The target was the DUF3168 domain-containing protein from Aeromonas.

Target sequence: MDVLTALAGYLESRGVGKVGKSIFVSEMPNETEGILLFITGEGLQRHTDVSRYFRGTVFVATRARGYQRSGDIAKAVFDVMDFEGLAANGMRILICQPEALPSPFGRDESGFTEWLSSYELALTIE

Starting minibinder sequence: MSRSRRRIYWEVVVKDGRFYITGPVASYAPDGRVRLVIDGDIAVIRIPGDDMTDEEVIAAAREALRAA

Structure prediction before any mutation:
């Protein structure tokens, strides 16, 4: 989970939230507002010929009571998830780009509204 | 009508003088500019374009490297 931890720290450094309080990696407490970073499917994929080069998609779910409030948080994430060069713990995210604008995804059982977005990563791992 | 804000990028990774086409990548990029990032012995280039042949992609990547 080094990439998700690195991105969580990046979001905190940009003032989007606090890791462990409103920014979570892979799992999020029930009935909590905030930002969840996760990877699904095949995860990060290594290039067969460039051994330290990886590609993958990171998903971000934002959750809050209220459509506008959740969307505003999603926009704050989107506004900073377009960058080049972030070094962290034996890896470097070379490019992070949004795949599309954030979009509403639905409501959970607790009445929280969720927005989903996704970000394409190019990275090197030593 | 409004066009999608998404763009297709073609990605090329360069290592040891060899060029590897590693995309397309569908991504949001309203300015449409070429991206070039170098990390040690690896260069990663993303080139916006819809209907590029492999030869056109490689040529654009070489030009981006020369211009850097």
């Amino acid at each position: 989970m080094d990439v998700l931890t690195a991105l969580a720290g990046y979001l905190e450094s940009r003032g989007v939230g606090k890791v462990g309080k409103s920014i979570f990696v892979s799992e999020m407490p029930n009935e909590t507002e905030g930002i969840l970073l996760f990877i699904t499917g095949e995860g990060l994929q290594r290039h067969t010929d460039v051994s330290r080069y990886f590609r993958g998609t990171v998903f971000v779910a934002t959750r809050a009571r209220g459509y506008q409030r959740s969307g505003d948080i999603a926009k704050a994430v989107f506004d900073v998830m377009d960058f080049e060069g972030l070094a962290a713990n034996g890896m470097r995210i070379l490019i992070c780009q949004p795949e599309a604008l954030p979009s509403p995804f639905g409501r959970d059982e607790s009445g929280f509204t969720e927005w989903l977005s996704s970000y394409e990563l190019a990275l090197t791992i030593e | 009508m409004s066009r999608s804000r998404r763009r297709i990028y073609w990605e090329v990774v360069v290592k040891d003088g060899r060029f590897y086409i590693t995309g397309p990548v569908a991504s949001y990029a309203p300015d449409g500019r070429v991206r070039l990032v170098i990390d040690g012995d690896i260069a990663v280039i993303r080139i916006p374009g819809d209907d590029m042949t492999d030869e056109e992609v490689i040529a654009a990547a070489r030009e981006a490297l020369r211009a850097a």

All structures and shifts in binding described here were computed, and none was checked by experiment.

The first design carried V37A, and its affinity for the target was estimated to be far lower than that of the starting binder. In the binder's fourth strand, V37 had rested against target residues E84, L94 and I95. The alanine variant could not be placed on the target with confidence, so its contacts were unknown, but the smaller side chain probably left this largely nonpolar patch underfilled. The starting binder remained the running best.

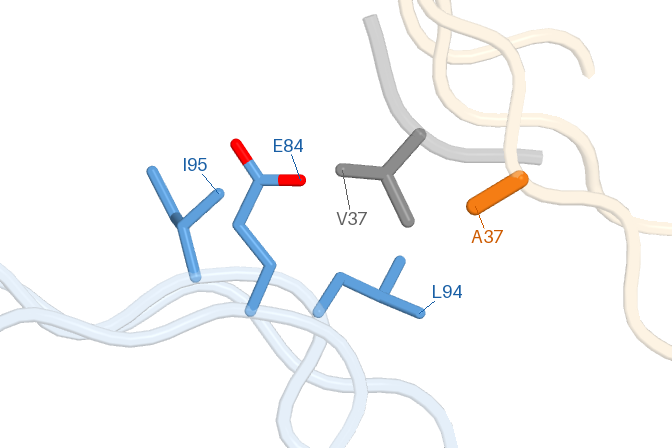
V37A beside target residues E84, L94 and I95, with the old side chain in gray, the new one in orange and the target's residues in blue. These views use one predicted model apiece and draw its polar contacts as dashes; only those that persist from model to model count as bonds in the text.

I38M, at the next position in the binder, was expected to leave affinity essentially intact. I38 had formed a hydrogen bond to target R92 through its backbone, and methionine did the same. A main-chain bond can survive a change of side chain, which may explain why these similarly sized nonpolar residues were interchangeable. Isoleucine was retained.

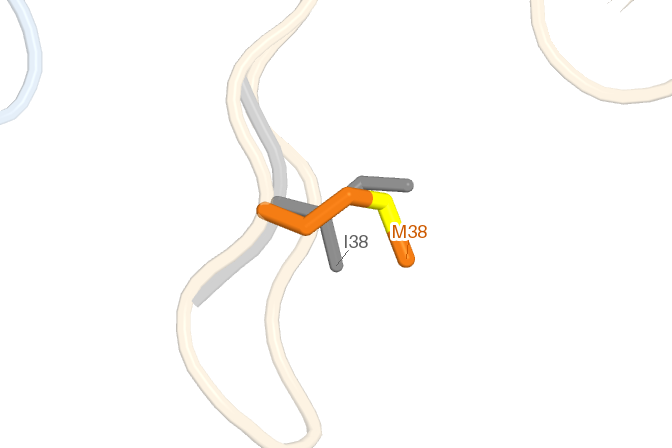
I38M, with no target residue near enough to be drawn.

The notable thing about R46I was that it greatly weakened the predicted interaction. R46, in the binder's fifth strand, had lain against target I95 and hydrogen-bonded to target Q97, despite the like charge of target R55 nearby. Isoleucine preserved the I95 contact, and binder V44 now reached that residue too, but the bond to Q97 disappeared, as did a backbone bond from binder T22 to target R55. Removing the repulsion apparently did not make up for the lost polar contacts, and the change was discarded.

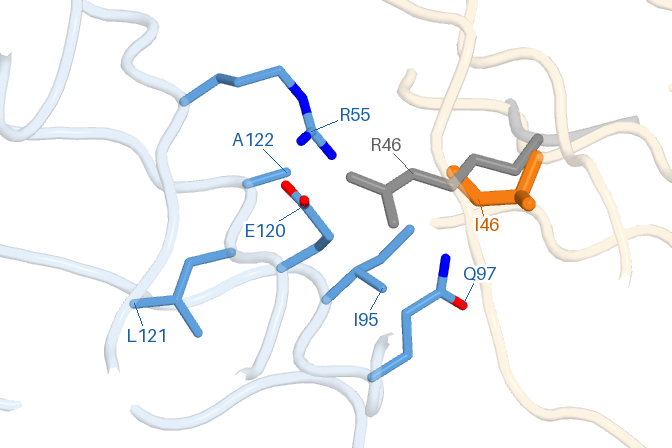
R46I among target residues R55, I95, Q97, E120 and A122.

With R46H at the same binder position, binding was again likely to be much poorer. No reliable arrangement of the complex emerged. Histidine can form hydrogen bonds, but it is shorter than arginine and mostly neutral. Together, these substitutions suggested that the site needed arginine's reach, its charged tip or both, and R46 stayed.

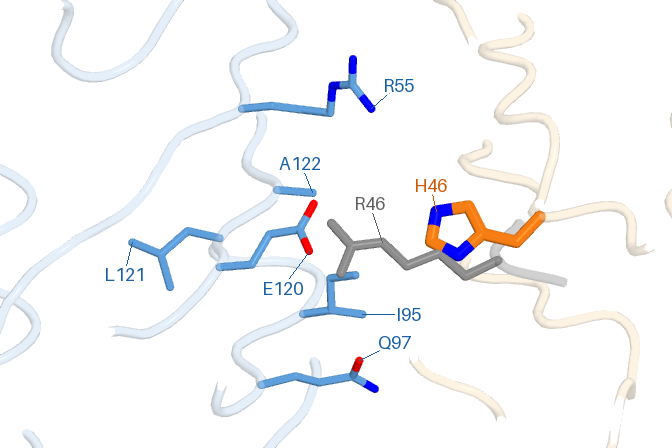
R46H with target residues R55, I95, Q97, E120 and A122.

Computed affinity following R6N turned out about the same. R6, in a loop near the binder's N terminus, had donated a hydrogen bond to the backbone of target E99. Asparagine only grazed target E99 and A100, while binder Y28 gained a main-chain bond to E99. Either the arginine contributed little or the new bond compensated for it. The change was not carried forward.

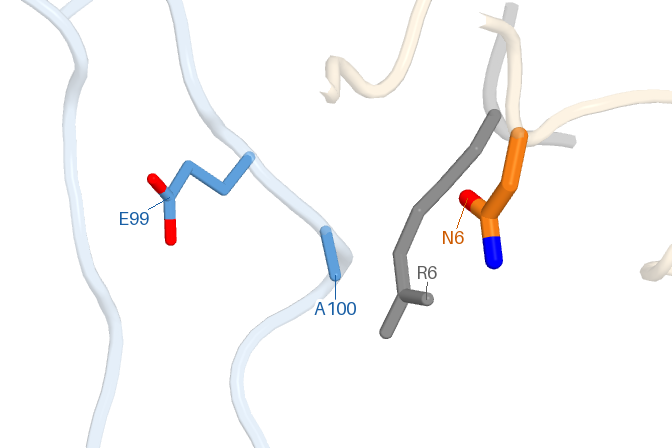
R6N next to target residues E99 and A100.

The Y20E variant's affinity was estimated to be close to that of the running best. In the binder's second strand, Y20 had leaned on the target loop bearing H47, D49 and V50. Glutamate instead met target T48 and D49, hydrogen-bonding to the former and to the backbone of the latter, and neighboring binder residues adjusted their contacts. The new bonds may have offset both the loss of the ring and the approach to the negative charge of D49. Tyrosine was kept.

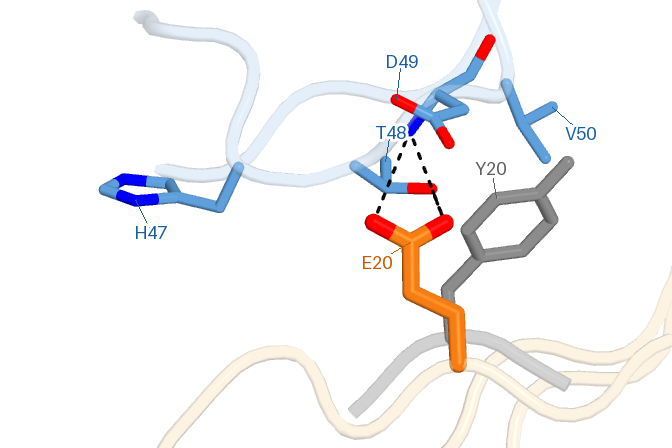
Y20E at the target loop containing H47, T48, D49 and V50.

R35E in the binder was expected to lower affinity sharply. From the fourth strand, R35 had formed salt bridges with target D82 and E84 and a hydrogen bond with target Q97. The variant's position on the target was uncertain, but reversing the charge would have replaced attraction to this acidic patch with repulsion. The design was set aside.

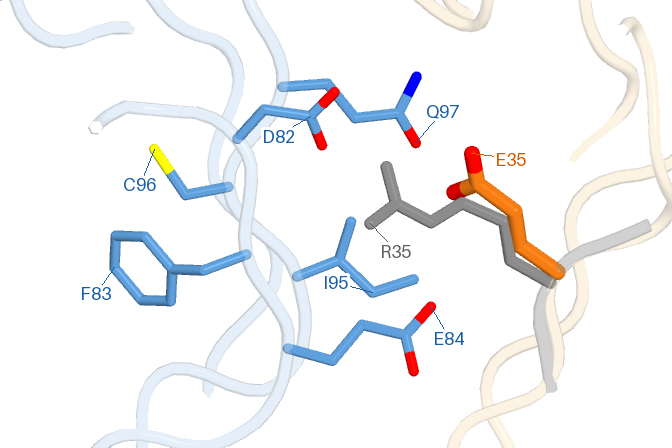
R35E, with the variant laid onto the earlier design's pose, near target residues D82, E84 and Q97.

E11L, in the binder's first strand, plainly weakened the modelled interaction. E11 had made a salt bridge with target R55 and a hydrogen bond with target Y53. Leucine could make neither, and only brushed target R55, I95 and E120. Binder T22 also lost its bond to R55, and binder S27 and R35 lost theirs to target Q97, although the binder's N terminus picked up contacts with target K75, F78 and P102. The carboxylate seemed to help seat the wider interface, and E11 was retained.

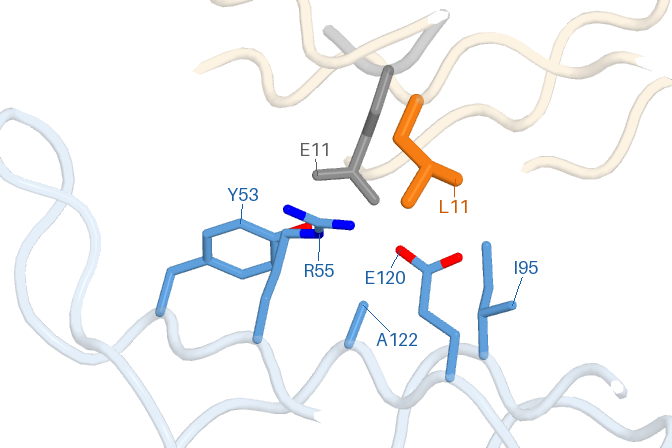
E11L facing target residues Y53, R55, I95 and E120.

When S4P was made, binding was likely to be better. S4, in the binder's N-terminal loop, had no lasting contact with the target, whereas proline settled against target F78 and L101. Its nonpolar ring suited those aromatic and aliphatic side chains, and its restricted backbone may also have reduced the cost of ordering the loop. This design became the running best.

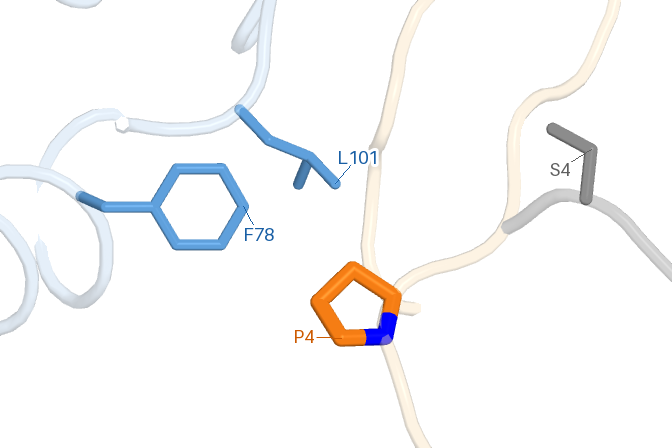
S4P beside target residues F78 and L101, with the old binder laid onto the new pose.

Predicted affinity following R35K, made on the S4P binder, was practically unchanged. Lysine preserved arginine's salt bridges to target D82 and E84. It fitted less closely against E84 but hydrogen-bonded to target Q97, against which binder R46 now also rested. Set beside the glutamate result, this implied that positive charge mattered more here than the shape of the group carrying it. The running best kept its arginine.

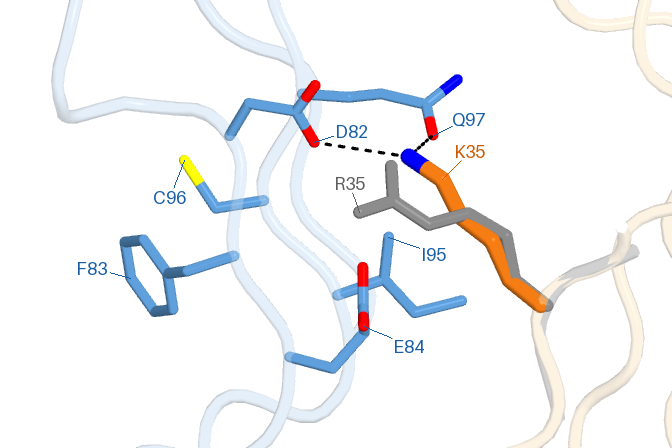
R35K near target residues D82, E84 and Q97.

The V25Q variant's affinity was estimated to be higher than that of the running best. V25, in the binder's third strand, had pressed against target E120, whereas glutamine formed a hydrogen bond with target R55. Binder Y9 gained hydrogen bonds to both R55 and E120, and binder E11 drew against target Y53. Binder T22 gave up its backbone bond to R55, and binder R35 eased away from target Q97. A polar side chain plausibly suited this charged surface better than valine, though the gain could have come from the surrounding rearrangement. S4P/V25Q became the running best.

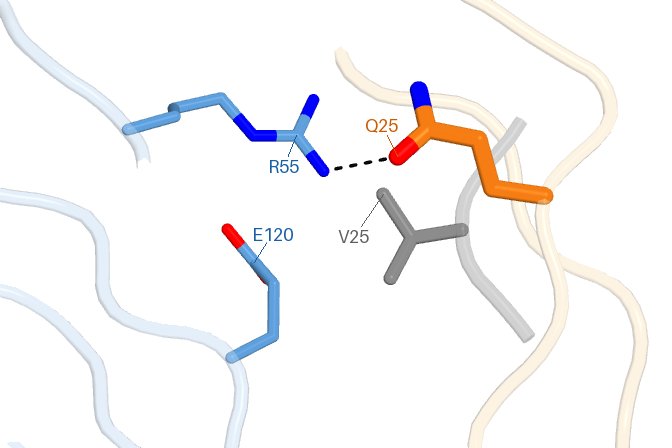
V25Q with target residues R55 and E120.

I38R in the binder was expected to reduce affinity severely. In the running best, I38 made only glancing contact with target R92, and the arginine variant yielded no trustworthy complex, so the contacts did not explain the loss. Since methionine had been tolerated, one possibility was that a nonpolar side chain here supported the binder's own fold and the strand carrying V37. The change was dropped.

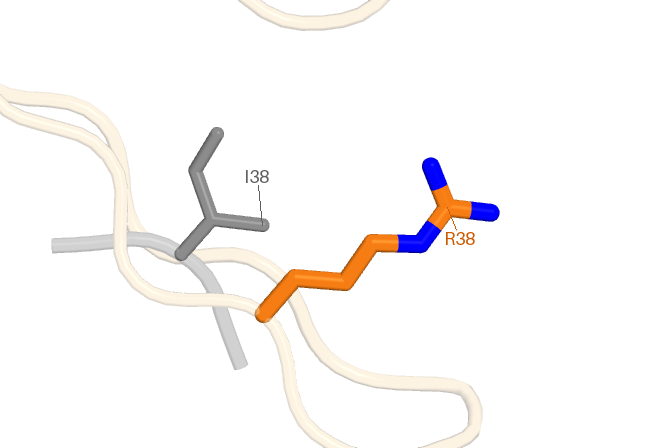
I38R, with no target residue within drawing distance.

The main point about T22N was that it left the predicted interaction much as it was. T22, in the binder's second strand, by now scarcely reached target R55, and asparagine was similarly loose against target H47 and R55. Binder Y9 lost its hydrogen bond to R55, while binder I38 regained its backbone bond to target R92. Neither small polar residue appeared to contribute much at this position, and threonine stayed.

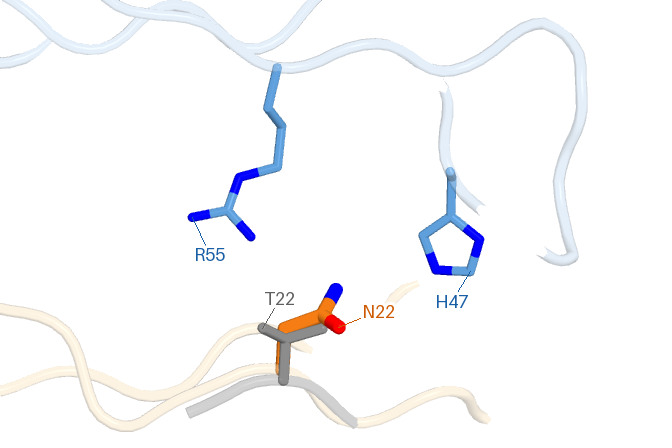
T22N near target residues H47 and R55.

When V37A was made again, now on the S4P/V25Q binder, binding was likely to be far poorer. This time the contacts could be examined: alanine still touched target L94 but no longer reached target E84 or I95. Binder D39 also shifted from L94 toward target R92. The result supported the inference that valine's branched side chain filled space that a lone methyl group could not, and V37 was kept.

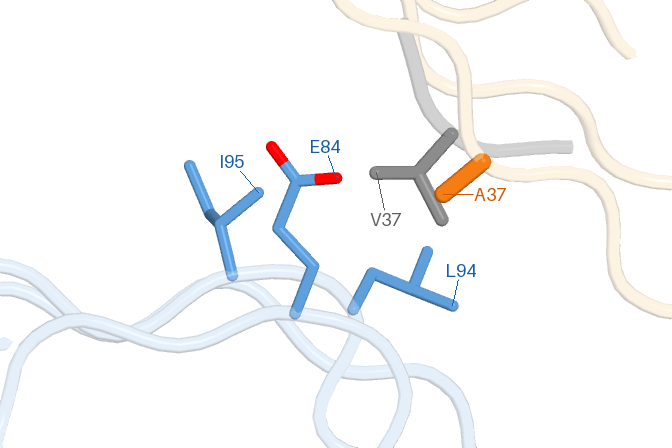
V37A in the S4P/V25Q binder, beside target residues E84, L94 and I95.

Modelled affinity following S27A turned out comparable to that of the running best. S27, in the binder's third strand, had both touched and hydrogen-bonded to target Q97. Alanine maintained the touch without the bond, and binder P30 lost contact with target D82. The hydroxyl thus seemed dispensable, perhaps because Q97 had other polar partners in the binder. The change was not adopted.

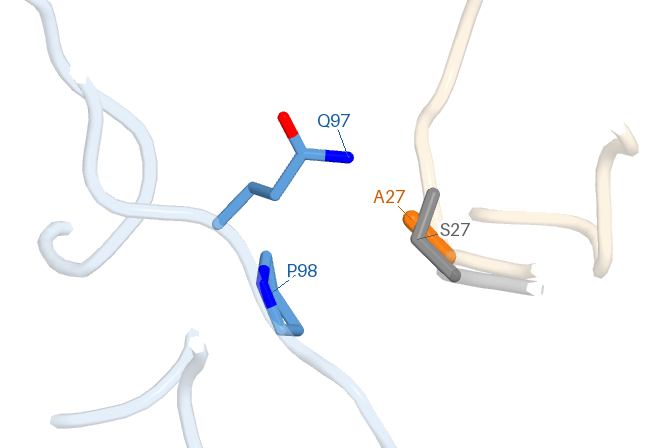
S27A next to target residues Q97 and P98.

The Q25K variant's affinity was estimated to be near that of the running best. Lysine gave up glutamine's hydrogen bond to target R55 and only skimmed target E120. Binder Y9, E11 and R46 also loosened from or left R55, while binder T22 gained a hydrogen bond to it and binder I38 bonded through its backbone to target R92. The glutamine's own bond was therefore probably not essential, and a long polar side chain may have been enough to improve on valine. Q25 was retained.

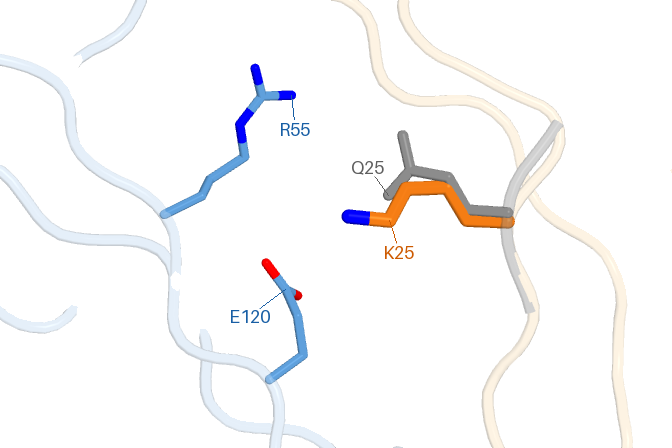
Q25K with target residues R55 and E120.

The best design overall was S4P/V25Q, which formed a confidently modelled interface and was predicted to bind far better than the starting binder.

Final binder sequence: MSRPRRRIYWEVVVKDGRFYITGPQASYAPDGRVRLVIDGDIAVIRIPGDDMTDEEVIAAAREALRAA

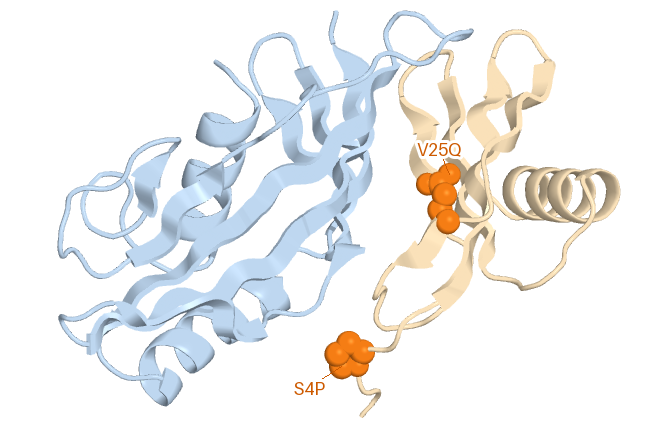
The whole final complex, with the target in pale blue, the binder in pale orange and the side chains that differ from the start, P4 and Q25, as orange spheres.

The predictions favored a binder that matched the target's strands with both nonpolar fit and complementary charge. Four binder positions stood out: valine at 37 against target E84, L94 and I95; arginine or lysine at 35 for target D82 and E84; arginine at 46, reaching target I95, Q97 and, in the final complex, E120; and glutamate at 11 for target Y53 and R55. The gains came from proline at binder position 4, against target F78 and L101, and glutamine at 25, near target R55 and E120, where lysine served about as well. Binder D39 and D41 paired with target R52, D39 also with target R92, and binder V13, I42 and V44 covered target V50 and Y53, but their importance was not tested.

Binder positions 6, 20, 22 and 27 each tolerated the substitution tried, and 38 accepted another nonpolar residue. The changes to avoid, according to the predictions, were shrinking V37, reversing the charge at 35, replacing R46 with a shorter, uncharged side chain, exchanging the acid at 11 for a hydrophobic residue, and placing arginine at 38.